The starting design is a nanobody aimed at a 4'-phosphopantetheinyl transferase superfamily protein from Sphingobacteriaceae. Every structure and outcome here is computed, so a gain or loss in binding is a prediction rather than a measurement. Residues are numbered sequentially along each chain, not by an antibody scheme.

Target sequence: MIDTLLSYDYAWKPYSTGQSLDTDKTHIFRIDINNHFQKIKKGLADVLSEREQEKASRMFIQKDKERYVVSKFCLRSILSLCLNTSPQEIDFIFHEFRKPTVKGIEFNISHTGDYVLIAISPRAVGIDIEIINEEFDFKSILDITFSKNEIAFIGEKRVDPKNFYVMWTRKEALLKASGEGVSDNLHLIECLNEQLRWDEEIFKMRTFTIGENYVASIATALDQKELILWNWV

Starting nanobody: EVQLVESGGGLVQAGGSLRLSCAASGSISDTKMKRWYRQAPGKQRELVASIYSEGNINYVDSVKGRFTISRDNAENTLYLQMNSLKPEDTAVYYCWDLVRRDGLSTYWGQGTQVTVSS

Computed backbone of the complex, before any changes:
Amino acid sequence: MIDTLLSYDYAWKPYSTGQSLDTDKTHIFRIDINNHFQKIKKGLADVLSEREQEKASRMFIQKDKERYVVSKFCLRSILSLCLNTSPQEIDFIFHEFRKPTVKGIEFNISHTGDYVLIAISPRAVGIDIEIINEEFDFKSILDITFSKNEIAFIGEKRVDPKNFYVMWTRKEALLKASGEGVSDNLHLIECLNEQLRWDEEIFKMRTFTIGENYVASIATALDQKELILWNWV
Amino acid sequence: EVQLVESGGGLVQAGGSLRLSCAASGSISDTKMKRWYRQAPGKQRELVASIYSEGNINYVDSVKGRFTISRDNAENTLYLQMNSLKPEDTAVYYCWDLVRRDGLSTYWGQGTQVTVSS
Repeated sequence: MIDTLLSYDYAWKPYSTGQSLDTDKTHIFRIDINNHFQKIKKGLADVLSEREQEKASRMFIQKDKERYVVSKFCLRSILSLCLNTSPQEIDFIFHEFRKPTVKGIEFNISHTGDYVLIAISPRAVGIDIEIINEEFDFKSILDITFSKNEIAFIGEKRVDPKNFYVMWTRKEALLKASGEGVSDNLHLIECLNEQLRWDEEIFKMRTFTIGENYVASIATALDQKELILWNWV
Repeated sequence: EVQLVESGGGLVQAGGSLRLSCAASGSISDTKMKRWYRQAPGKQRELVASIYSEGNINYVDSVKGRFTISRDNAENTLYLQMNSLKPEDTAVYYCWDLVRRDGLSTYWGQGTQVTVSS
């Protein structure tokens, strides 16, 4: 059952500076935080906003700071390419209880551990990545987060927490793609299928591994048949 | 590291109101869910209310219509407005965060006492 939802062998290509992006397609950029932080340290003030720099200065856990800084730097850099504008001039629109947006393209970002994933699409898109943590106590959130069928899927392999993270990342990706957020009955939205209905839209769900320790899911519009996968170097 | 500190507890007569606050310190760039729990003497800790980052809110049946959970994103503060308090609401109240950093992590506050007298 888990193997029908999960792809193991996505092929990631290195992104080459100056390479054009087909903005009619959906792209996922994978960034290894450890590789990137040292590269970008000197250029932070030219890319990050003053607010982002101030927030980074308040982070006392160095790894959290690096993840935040790399995430924001790469997001602005990638959006700059898509929108033909300077990274600092990108005007994020912030919403209560929803992901930030920009005019001109759809995007979503997720980061944990050593990785950042950035999805870019002409259509609504959501992406989520999690580290598989065998000691995380997910049982306390099952019945208010998931449907009965999703709980059965998670519980079928009680010693393998991967099932929880498959369902969690799918639900998070769908919520982030919606743009409206889910205010009621989160447990009634089932994420077991490859195609999922939300608010008169149909999303295609794809779930995949990164190495042995990460699971990620992406929700895309149905007409986005192909994913273009980049290592952002 | 995230630290959670509750305040606003105290002694109140039945029918009264209290507003609990939970201030979060440290970097909170990716909080996924916040909850209030309570633990009466000699009993297990129980869920009271949840709020997701995307806005979904849930309450246990015994507090629906009387308690309201909310958050202030600018102040990184979680609230529980408790109205029409009953003696059975007497407990230590705890806030709880689900946060994503190096994977999912949970954090607990130290608790604040609420005592509802007849």

The binder's CDR3 lies across a varied surface. Its Arg100 reaches target Asp128 and Glu130, its Arg101 and Asp102 meet a helix bearing Lys63, Asp64 and Arg67, and its Leu98 and Leu104 rest against Phe136 and Trp168. From CDR1, Lys32 pairs with target Asp128 and Glu172, while CDR2's Tyr52 touches target Leu186. Each step alters the incumbent, the best design so far.

Step 1. What happens when S29D puts a negative charge in CDR1?

Result: Predicted affinity rises, and this design becomes the incumbent. Ser29 has no lasting contact with the target, whereas Asp29 forms a salt bridge with target Lys55, hydrogen-bonds to His111 and lies against Tyr68. Binder Ile51 also picks up target Phe97. The likely benefit is that an idle position now offers a carboxylate to partners suited to it.

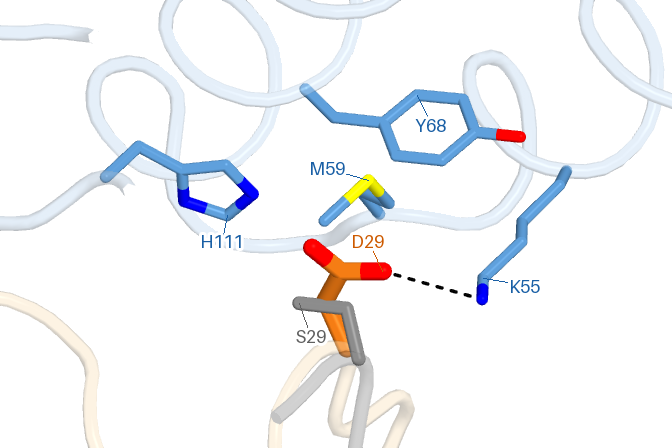
S29D beside target Lys55, Met59, Tyr68 and His111, with the old side chain gray, the new one orange and target residues blue. Here and below, any dashes link polar atoms that lie close in one sampled model; the description keeps to bonds found in a majority of the models.

Step 2. How does S27T, which adds a methyl group in CDR1, compare?

Result: It ranks about the same, so Ser27 stays. Serine grazes target Arg58 and Met59, and threonine grazes Lys55 and Arg58. Neither engages firmly, which may be why the methyl matters little. Elsewhere, binder Glu54 is no longer close to the like-charged target Glu172.

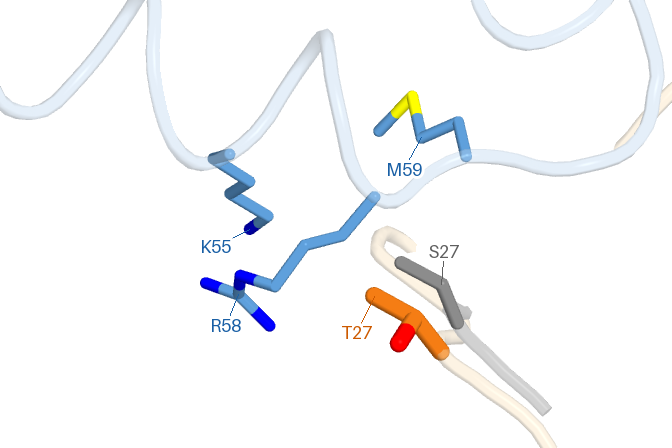
S27T with target Lys55, Arg58 and Met59.

Step 3. What follows from trimming a CDR3 side chain with D102A?

Result: The design is predicted to bind more weakly and is set aside. Asp102 forms salt bridges with target Lys63 and Arg67. Ala102 offers only backbone hydrogen bonds, to Thr112 and Gly113, and these apparently cannot replace the charge pairing. Binder Arg101 also loses its backbone bond to Thr112, and CDR2 loses contacts with target Phe97 and Thr145.

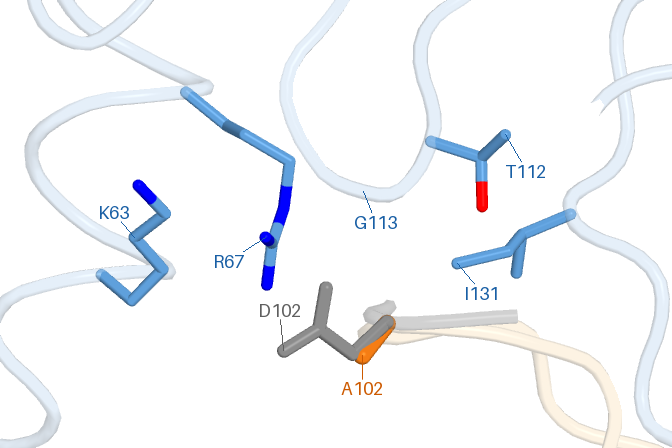
D102A with target Lys63, Arg67, Thr112, Gly113 and Ile131.

Step 4. M33N makes a CDR1 side chain shorter and polar. What is the effect?

Result: The predicted effect is negative, and Met33 remains. Methionine lies against target Trp168, while asparagine finds no consistent partner. A flexible, nonpolar chain probably suits this aromatic neighbor better than a short amide. Binder Arg35 also loses its hydrogen bond to the backbone of target Ser140, although Leu104 gains contact with target Tyr165.

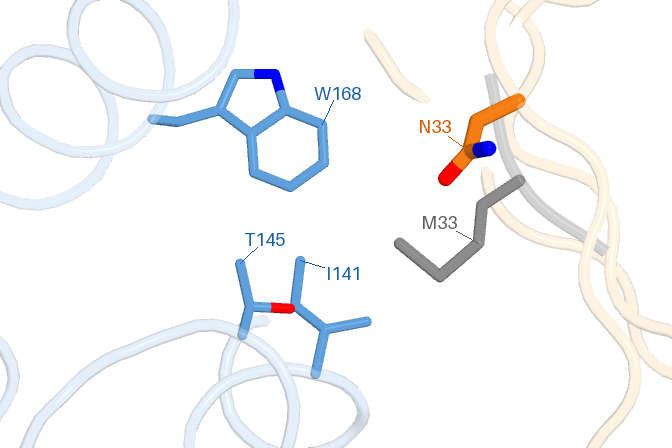
M33N with target Ile141, Thr145 and Trp168.

Step 5. How does the design respond to E54N in CDR2?

Result: The change is computed to be favorable, giving a new incumbent with both S29D and E54N. Glu54 touches target Leu175 and Lys176 but sits near the negative Glu172. Neutral Asn54 only brushes Phe97, Leu175, Val182 and Leu186. Relief of repulsion is a plausible reason, though that charge pair also separates in step 2 without benefit. Binder Leu104 gains target Phe164, while the Ile51 contact with target Phe97 and the Tyr52 bond to target Thr145 disappear.

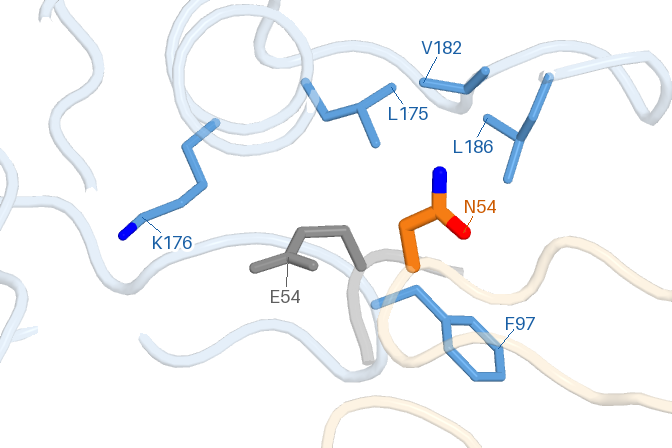
E54N with target Phe97, Leu175, Lys176, Val182 and Leu186.

Step 6. What does the more hydrophobic side chain of T106I do in CDR3?

Result: Predicted affinity holds level, and the incumbent stands. Threonine and isoleucine both rest against target Phe136, so either branched side chain seems adequate. New contacts elsewhere, from binder Ser27 to target Arg58 and from binder Asn73 to the backbone of target Glu96, bring no clear advantage.

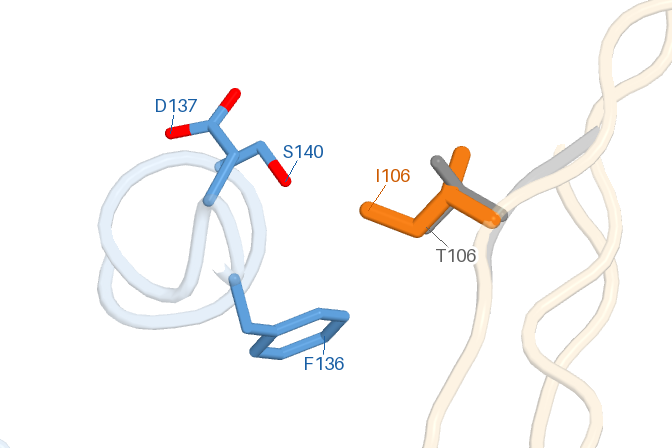
T106I with target Phe136, Asp137 and Ser140.

Step 7. R100I swaps a charged CDR3 residue for a nonpolar one. How does it fare?

Result: It ranks worse and is dropped. Arg100 forms salt bridges with target Asp128 and Glu130 and hydrogen-bonds to Ser110 and the backbones of His111 and Ile129. Isoleucine still touches Thr112 and Glu130 but makes none of those polar links. This acidic stretch of strands appears to favor a long, positive hydrogen-bond donor, even with target Lys176 nearby.

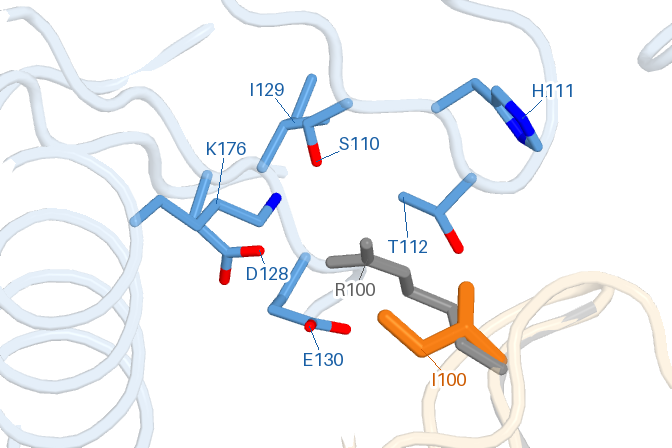
R100I with target Ser110, His111, Thr112, Asp128, Ile129, Glu130 and Lys176.

Step 8. What comes of placing a small hydroxyl side chain in CDR3 with L104S?

Result: Predicted affinity falls sharply, so Leu104 is kept. Leucine nestles among target Phe136, Phe164 and Trp168, beside Glu130. Serine hydrogen-bonds to Glu130 but leaves the aromatic rings untouched, probably a poor trade for buried nonpolar surface. Binder Lys32, Arg35 and Asn56 also lose contacts.

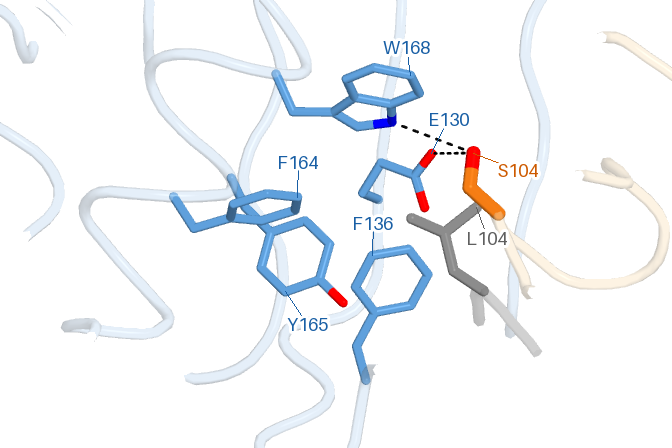
L104S with target Glu130, Phe136, Phe164, Tyr165 and Trp168.

Step 9. And if L104H puts a ring at the same position?

Result: This design ranks far worse, and the incumbent is unchanged. Histidine keeps contact with target Glu130, Phe136 and Trp168 and adds a backbone hydrogen bond to Asn133, but misses Phe164. Binder Arg101 loses its backbone bonds to target Arg67, Thr112 and Gly113. Together with serine, this suggests that the site needs nonpolar character and a fitting shape as well as bulk.

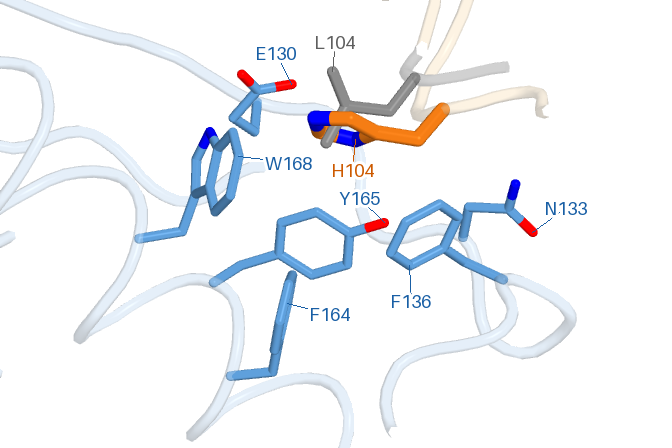
L104H with target Glu130, Asn133, Phe136, Phe164, Tyr165 and Trp168.

Step 10. How does D102L, with a nonpolar side chain of similar shape, turn out?

Result: The change is computed to be unfavorable, and Asp102 stays. Like alanine, leucine makes backbone bonds to target Thr112 and Gly113 but gives up the salt bridges to Lys63 and Arg67. Since both small and larger nonpolar residues fall short, the missing charge is the likeliest cause. Binder Arg100 also loses its bond to target Ser110, and Arg101 its bond to target Arg67.

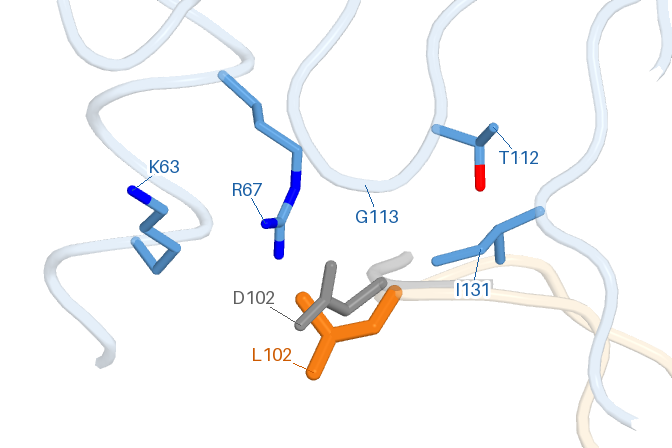
D102L with target Lys63, Arg67, Thr112, Gly113 and Ile131.

Step 11. What does adding a side chain to CDR1 with G26V do?

Result: The predicted effect is neutral, and the change is not kept. Gly26 makes no regular contact, and valine only skims target Phe60, presumably too lightly to matter. Binder Arg35 loses touch with target Ile141 at no evident cost.

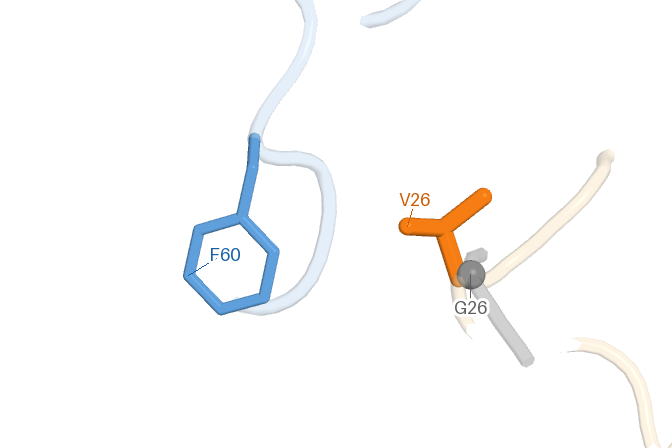
G26V with target Phe60.

Step 12. G55R introduces a long, positive side chain in CDR2. What is the outcome?

Result: The two designs rank about equally, so Gly55 remains. Glycine is just within reach of target Phe97, while arginine lies against Phe97 and Val182 without forming a salt bridge. That gain may be offset as binder Arg35 and framework Leu47 lose contact with target Ile141 and Ile144, respectively.

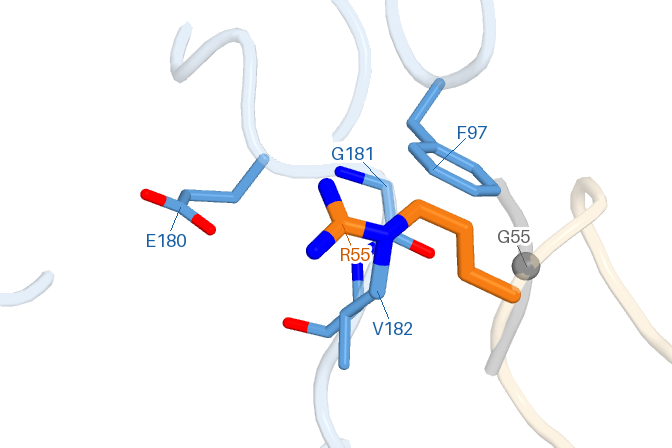
G55R with target Phe97, Glu180, Gly181 and Val182.

Step 13. Further along CDR2, what is the effect of I57H?

Result: The variant is predicted to bind more weakly and is discarded. Ile57 has no persistent target partner, and histidine only grazes target Ser183 and Asp184, so direct contacts explain little. The cost may be indirect, as neighboring Asn56 loses its hydrogen bond to the Asp184 backbone. Binder Lys32 gains a salt bridge with target Asp128 but also approaches the positive Lys176.

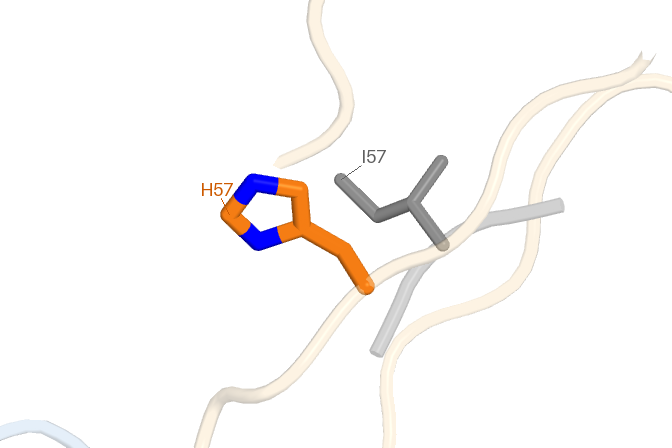
I57H, with no target residue close enough to be drawn.

Step 14. What happens when R101D reverses a charge in CDR3?

Result: The predicted effect is strongly negative, and Arg101 is retained. Arginine pairs with target Asp64, while its backbone bonds to Arg67, Thr112 and Gly113. Aspartate keeps only the Arg67 bond, and binder Leu104 loses contact with target Glu130. Replacing Asp64's partner with another acid probably both removes an attraction and unsettles the loop.

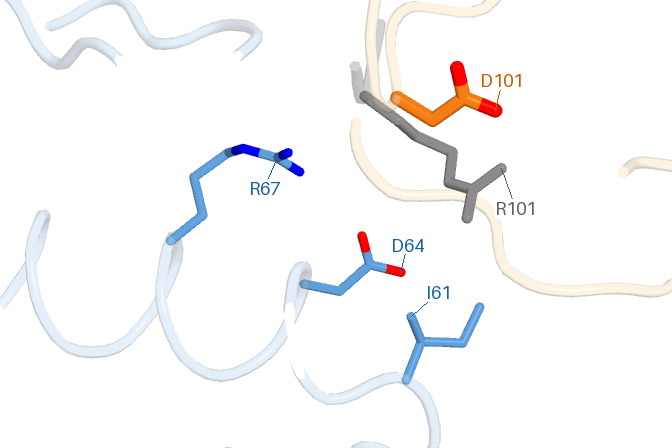
R101D with target Ile61, Asp64 and Arg67.

The best design overall is the incumbent from step 5, carrying S29D+E54N. It ranks better than the start, and its modelled interface is moderately confident.

Final nanobody: EVQLVESGGGLVQAGGSLRLSCAASGSIDDTKMKRWYRQAPGKQRELVASIYSNGNINYVDSVKGRFTISRDNAENTLYLQMNSLKPEDTAVYYCWDLVRRDGLSTYWGQGTQVTVSS

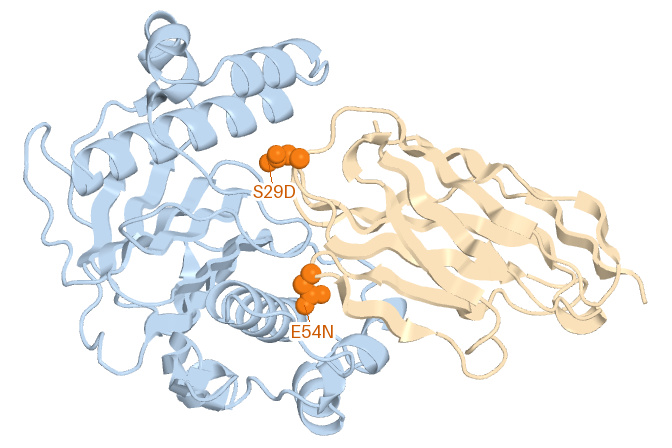
The final complex, with the target pale blue, the binder pale orange and the side chains that differ from the start as orange spheres.

The predictions favor a CDR3 that matches this target's charges position by position: Arg100 for target Asp128 and Glu130, Arg101 for Asp64, and Asp102 for Lys63 and Arg67. They also favor nonpolar Leu104 among target Phe136, Phe164 and Trp168. Outside CDR3, the preferred binder residues are an acidic Asp29 facing target Lys55 and His111, a neutral Asn54 in place of an acid near target Glu172, and the nonpolar Met33 (against target Ile141 in the final model) and Ile57.

Binder positions 26, 27, 55 and 106 tolerate the changes tried without predicted gain. What the predictions disfavor is removing or reversing the paired CDR3 charges and putting polar side chains at 33, 57 or, above all, 104.